Designing a nanobody against a fish CARD domain

A protein surface that mixes greasy and polar side chains poses an awkward problem. A binder gains by covering the hydrocarbon, but any polar group buried along the way loses its water and needs a new partner. The target here, a CARD domain-containing protein from the fish Myripristis murdjan, has such a site: helices on which leucines lie among serines, glutamine and glutamate.

The target sequence is: MPADERLRAVRTEFIERVSGPVLSSLLLQLRALNVINSREEETVKDVTPRPDKATKLIDMVINKGQEASSHMITILCELDEFLSAHLGLRDRR

The starting nanobody is: EVQLVESGGGVVQPGGSLRLSCVASRINFRRRNMAWYRQTPGNQRDWLATIFRSGLLIYADSVKGRFTVSRDNAKNTVYLQMNSLRPEDTALYYCRDLTDDYWGQGTLVTVSS

In silico complex, binder last:
């Protein structure tokens, strides 16, 4: 399953469960990898409440396609192993 | 109580090198994602690099090629090797546990002739 389809499948649960600290770290690392640019980072950074911020970020990444979505999955698995396992996003093997 | 203690800061000439250490206590260090930041007076802390628990590394463009991060899980320590130091690298350097958002107190690096 392509990475953007994997993110789309878990979208609602990700939005509901992701913590503020994990979400902020995810944003930082996606910017550092140039998955998102400075302007895109600013449009997400100050969004409140937390579920709206999570929505903005995951939809932006999904809309960027498979490669961007693959980066997000990799980073999320590093940042929050329990959530990523719960979402079924850990390594396919 | 969780503690992160940075050390290794000091005064060094431009072009010099320093190795910073951050020793963690009272956490399961092996499972932690760690980062280095720096701060100049009156400014926000700038992110420099992240080392994930898997060993994956991400660097800020401003330090890529000059700074190297490593970790030693047996010693509960993350390191920042800083080479080719410049006066603009003068700052207070912090380590951070990204997993539970803990910060150290910082160690001062001064790059001056």
């Amino acid at each position: 399953m392509p990475a953007d389809e994997r993110l789309r499948a878990v979208r609602t649960e990700f939005i509901e469960r992701v913590s503020g600290p994990v979400l902020s770290s995810l944003l930082l690392q996606l910017r550092a990898l140039n998955v998102i640019n400075s302007r895109e980072e600013e449009t997400v950074k100050d969004v409140t409440p937390r579920p709206d911020k999570a929505t903005k970020l995951i939809d932006m990444v999904i809309n960027k396609g498979q490669e961007a979505s693959s980066h997000m999955i990799t980073i999320l698995c590093e940042l929050d192993e329990f959530l990523s396992a719960h979402l079924g996003l850990r390594d396919r093997r | 109580e969780v503690q992160l203690v940075e050390s290794g800061g000091g005064v060094v000439q431009p072009g010099g090198s320093l190795r910073l250490s951050c020793v963690a206590s009272r956490i399961n260090f092996r499972r932690r994602n760690m980062a280095w930041y720096r701060q100049t007076p009156g400014n926000q802390r700038d992110w420099l690099a992240t080392i994930f628990r898997s060993g994956l590394l991400i660097y800020a463009d401003s330090v890529k090629g000059r700074f190297t991060v490593s970790r030693d899980n047996a010693k509960n320590t993350v390191y920042l090797q800083m080479n080719s130091l410049r006066p603009e690298d003068t700052a207070l350097y912090y380590c951070r546990d990204l997993t539970d958002d803990y910060w150290g107190q910082g160690t001062l690096v001064t790059v001056s002739s």

Residues are numbered sequentially along each chain, not by an antibody scheme. Every structure and binding outcome below is a computed prediction, and none has been measured.

In the starting model, the nanobody's CDR2 loop supplies much of the interface. Its T50 hydrogen-bonds to target Q29, its F52 lies against target Q29, E78 and L79, and its S54 hydrogen-bonds to target E78. The binder's framework residue W47 covers target L28 and A32. Each variant is made from, and compared with, the best design so far, called the template.

1. L56Y, in CDR2, is predicted to impair binding. The original leucine only grazes target T74 and E78. Tyrosine offers more surface, but the variant cannot be placed reliably on the target, so no new contacts explain the loss.

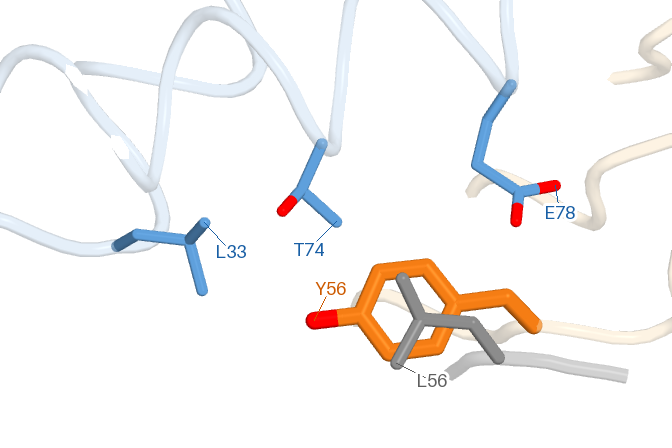
L56Y beside target L33, T74 and E78, with the old side chain in gray, the new one in orange and target residues in blue. Each close-up shows one of several predicted models, with close polar atoms joined by dashes; some don't hold up in repeat predictions, and the text doesn't count them.

2. With L56F, predicted binding is also reduced. The leucine's light touch on target T74 and E78 gives way to an uncertain arrangement. Phenylalanine lacks tyrosine's hydroxyl, so that group alone is unlikely to explain the previous result.

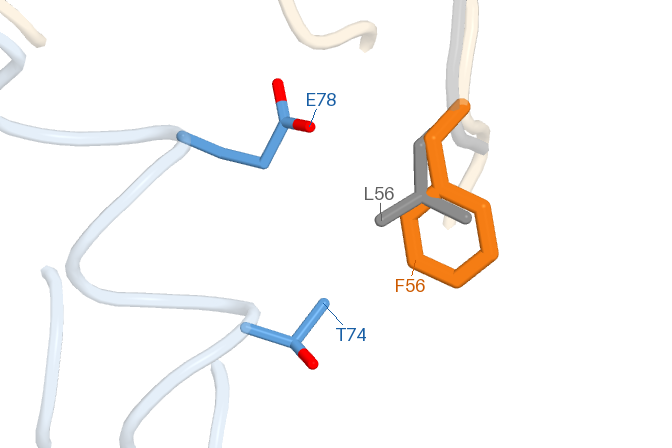
L56F with target T74 and E78.

3. R31I, in CDR1, is predicted to impair binding. The arginine forms a salt bridge with target E81, which an uncharged isoleucine cannot replace. The variant has no dependable pose, possibly because this template relies on that charge pair.

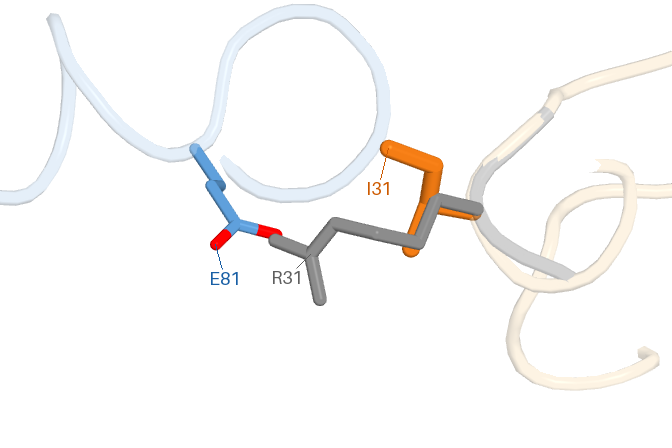
R31I near target E81, with the variant laid onto the template's pose.

4. L56G reduces predicted binding. Glycine removes the side chain that brushes target T74 and E78, and the model no longer settles on a clear complex. A floppier CDR2 backbone is one possible cause.

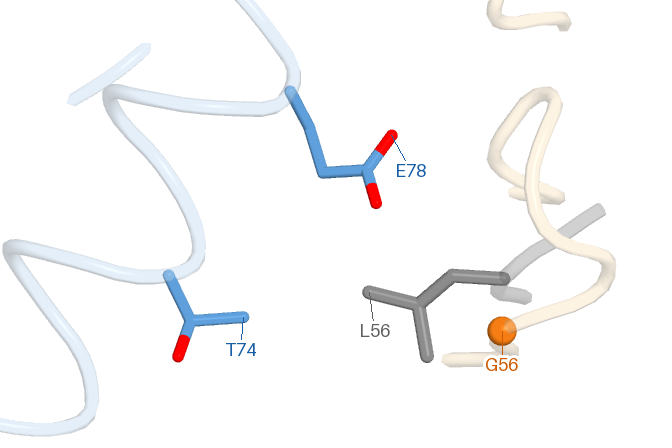
L56G alongside target T74 and E78.

5. T50V and L56I, both in CDR2, together are predicted to impair binding. Valine resembles threonine in shape but lacks the hydroxyl for a hydrogen bond to target Q29, while isoleucine moves a branch point near target T74 and E78. The resulting pose is uncertain, and neither substitution can be blamed alone.

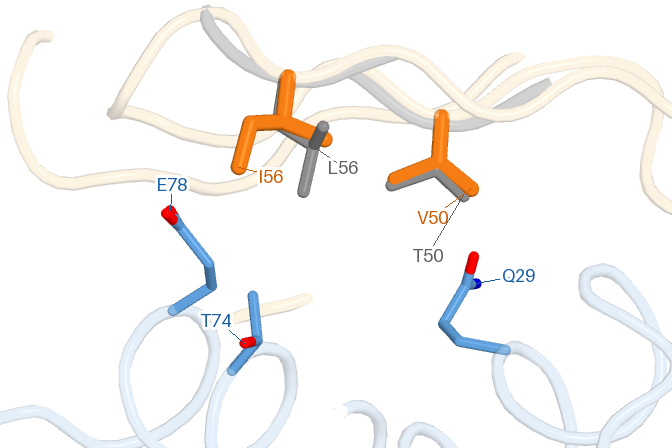
T50V and L56I superimposed on the template's pose, with target Q29, T74 and E78.

6. F52I, in CDR2, leaves predicted binding about the same. The ring's contacts with target Q29, E78 and L79 disappear, and the nanobody docks differently, with isoleucine against target L33. A similar outcome can therefore hide a different interface. The starting design remains the template.

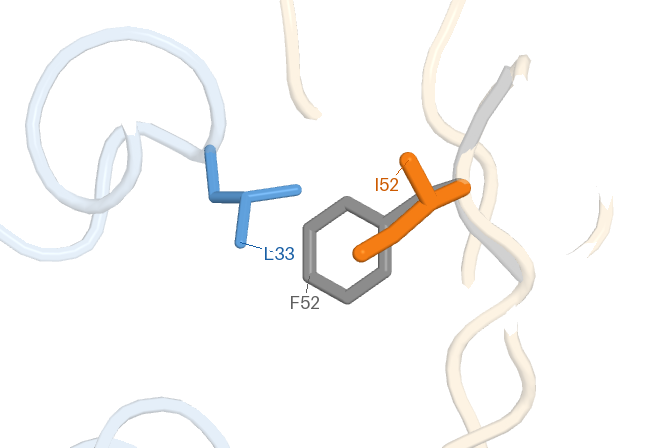
F52I near target L33, with the old binder laid onto the new pose.

7. Combining F52A and I58Q in CDR2 greatly reduces predicted binding. Alanine removes the ring over target Q29, E78 and L79, and glutamine puts a polar amide where isoleucine meets target L33. No trustworthy pose emerges. Lost hydrophobic contact is a plausible reason, though the two effects cannot be separated.

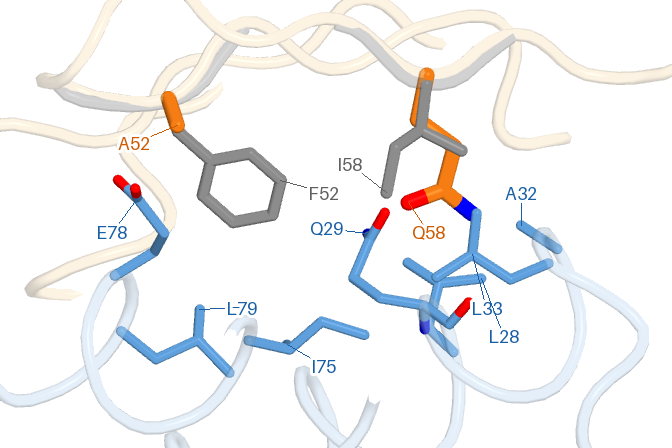
F52A and I58Q overlaid on the template's pose, with target residues including Q29, L33, E78 and L79.

8. L98R, in CDR3, is predicted to impair binding. Leucine skims target S25 and Q29, whereas the arginine variant has no reliable placement. A charged group may be costly to bury beside these neutral residues.

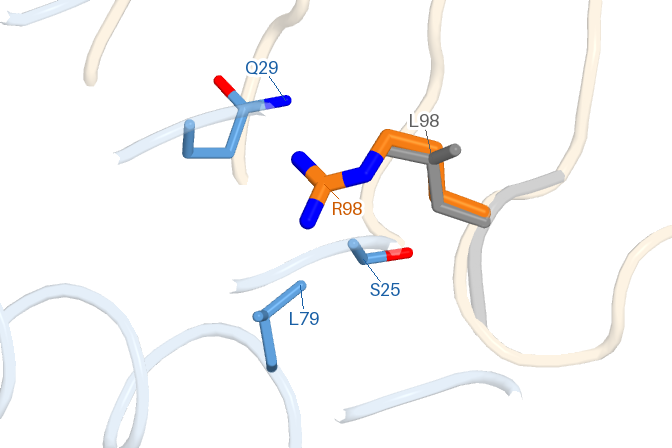
L98R laid onto the template's pose, with target S25, Q29 and L79.

9. L98M is predicted to improve binding. Methionine keeps the faint contacts with target S25 and Q29 and just reaches target L28 as well. Its unbranched, flexible, nonpolar chain may follow this surface better than leucine does. This variant becomes the template.

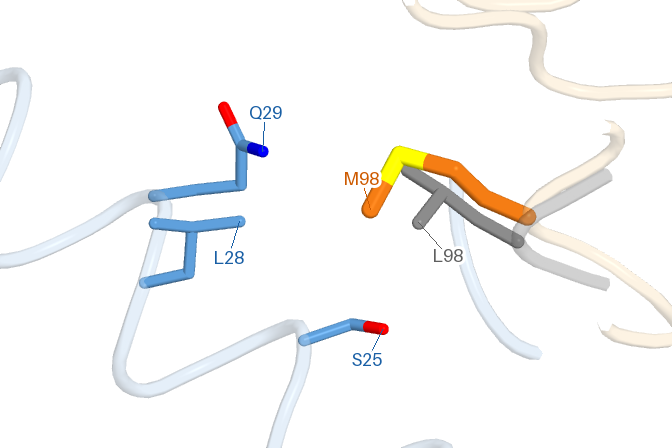
L98M with target S25, L28 and Q29.

10. With F52N, predicted binding is reduced. The nanobody adopts another pose, trading the ring's contacts with target Q29, E78 and L79 for a glancing approach to target L33. A small polar amide seems unable to hold the ring's place.

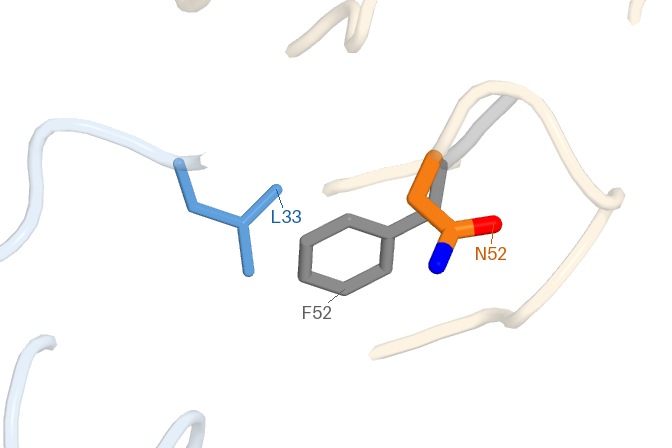
F52N beside target L33, with the old binder superimposed on the new pose.

11. L56Y, now on the template carrying M98, greatly improves predicted binding. Tyrosine rests against target T74 and E78, which leucine hardly reaches, and binder M98 settles onto target L28 and Q29. Binder W47 exchanges target L28 for L33, while the binder loses R31's salt bridge to target E81 and N33's hydrogen bond to the target E78 backbone. This variant differs from variant 1 only at position 98, so the tyrosine's effect depends on another loop, perhaps through how the nanobody is seated. Y56 joins M98 in the template.

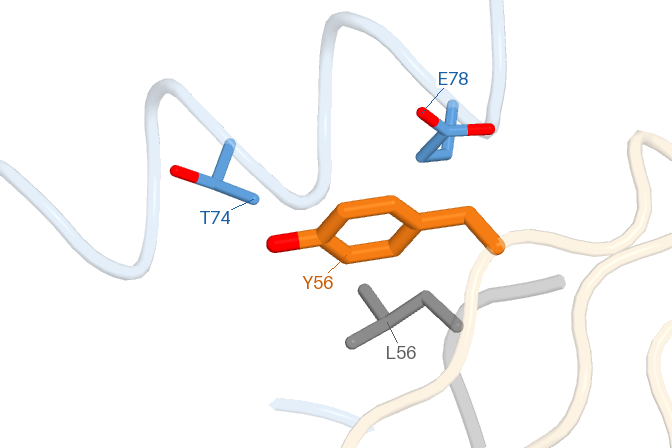
L56Y with target T74 and E78.

12. M98W is predicted to impair binding severely. Methionine fits against target L28 and Q29, but with tryptophan the model finds no convincing complex. The rigid double ring is probably too bulky for this spot.

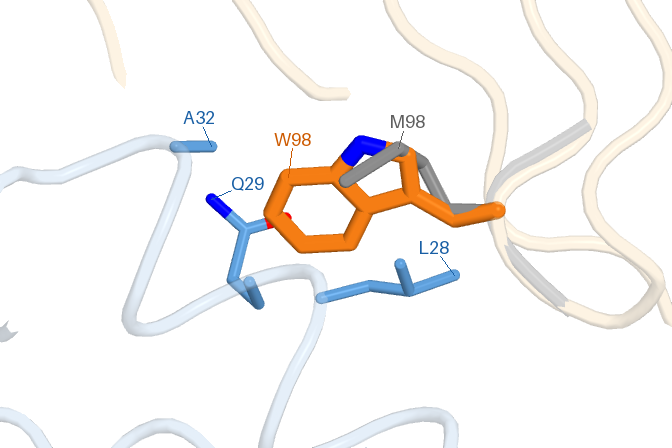
M98W overlaid on the template's pose, with target L28, Q29 and A32.

13. N33P in CDR1 and L57I in CDR2 together improve predicted binding. Proline's nonpolar ring sits against target L79, which asparagine only brushes, while position 57 makes no lasting target contact before or after. Binder F52 gains contact with target I75 and L79, and the backbone of binder M98 hydrogen-bonds to target S25, although binder I58 leaves target Q29 and L33. The contacts point toward proline, but no variant isolates it, and both substitutions enter the template.

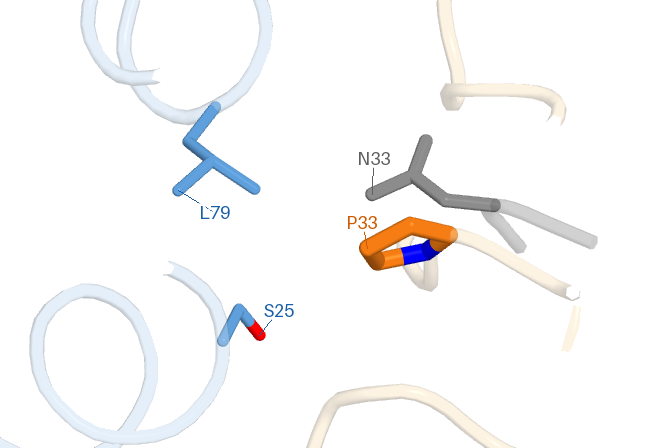
N33P with target S25 and L79.

14. With F52Y and Y56I, predicted binding is sharply reduced. Binder Y52 hydrogen-bonds to target Q29 but lacks phenylalanine's contacts with target I75 and L79, and binder I56 keeps target E78 but loses T74. Binder T50 also loses target Q29, and binder T99 leaves target P21, while the gains include a salt bridge from binder R53 to target E81. The new hydroxyl may compete with T50 for the glutamine, though the paired change leaves the cause open.

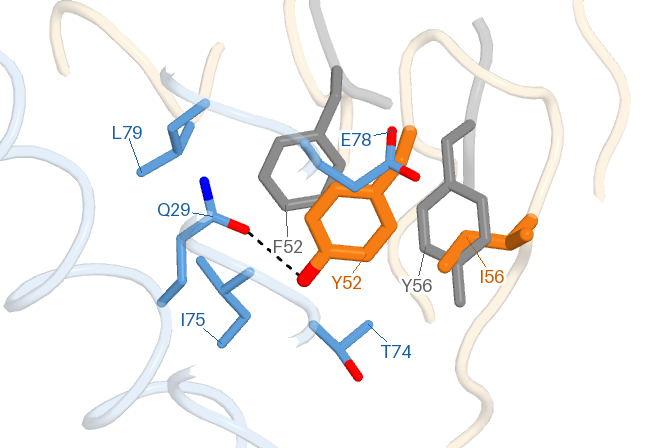
F52Y and Y56I with target Q29, T74, I75, E78 and L79.

15. After Y56A, predicted binding is essentially unchanged. Alanine still meets target E78 but no longer reaches target T74. Despite the large gain in variant 11, the ring appears dispensable here, perhaps because other contacts now steady the pose. The template keeps Y56.

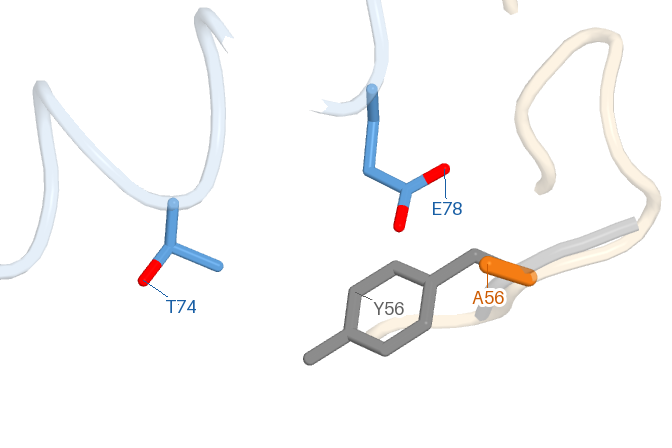
Y56A beside target T74 and E78.

16. F52I, on the present template, is predicted to impair binding strongly. Isoleucine retains target Q29 and picks up L33, but gives up I75, E78 and L79. The pose shifts, moving binder P33 from target L79 to A32, and binder T50's hydrogen bond from target Q29 to the A32 backbone. This substitution is neutral in variant 6, which suggests that an alternative pose can match the starting interface but falls short of the refined one.

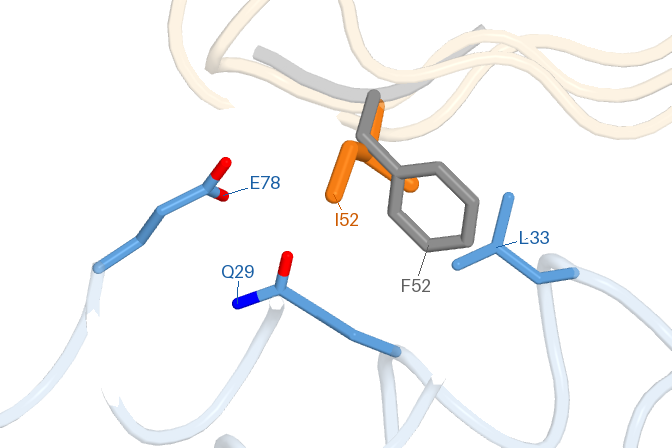
F52I with target Q29, L33 and E78, the old binder laid onto the new pose.

The best design overall is variant 13, which carries N33P, L56Y, L57I and L98M. Its predicted binding is greatly improved over the start, and its interface is modelled with confidence.

Its sequence is: EVQLVESGGGVVQPGGSLRLSCVASRINFRRRPMAWYRQTPGNQRDWLATIFRSGYIIYADSVKGRFTVSRDNAKNTVYLQMNSLRPEDTALYYCRDMTDDYWGQGTLVTVSS

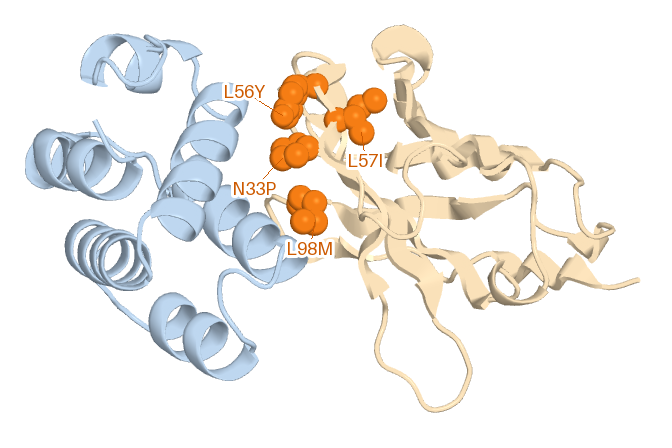
The whole final complex, with the target in pale blue, the binder in pale orange and the side chains that differ from the start as orange spheres.

Against this target, the predictions favor close nonpolar contact supported by small hydrogen-bonding groups. At binder position 52 they favor phenylalanine, spanning target Q29, I75, E78 and L79. At 98 they favor a flexible, uncharged methionine over target L28 and Q29. Binder P33, tested only together with I57, covers target L79, and binder W47 covers target A32 and L33. The binder's T50, S54 and T99 supply hydrogen bonds to target Q29, E78 and S25, respectively. Binder position 56 depends on context: tyrosine helps once M98 is present, yet alanine does about as well in the final design.

The predictions argue against arginine or tryptophan at 98, and against smaller or more polar replacements for F52. They also suggest preserving the hydrogen bond from binder T50 to target Q29, since variants seen to lose it fare worse, though always with other changes alongside.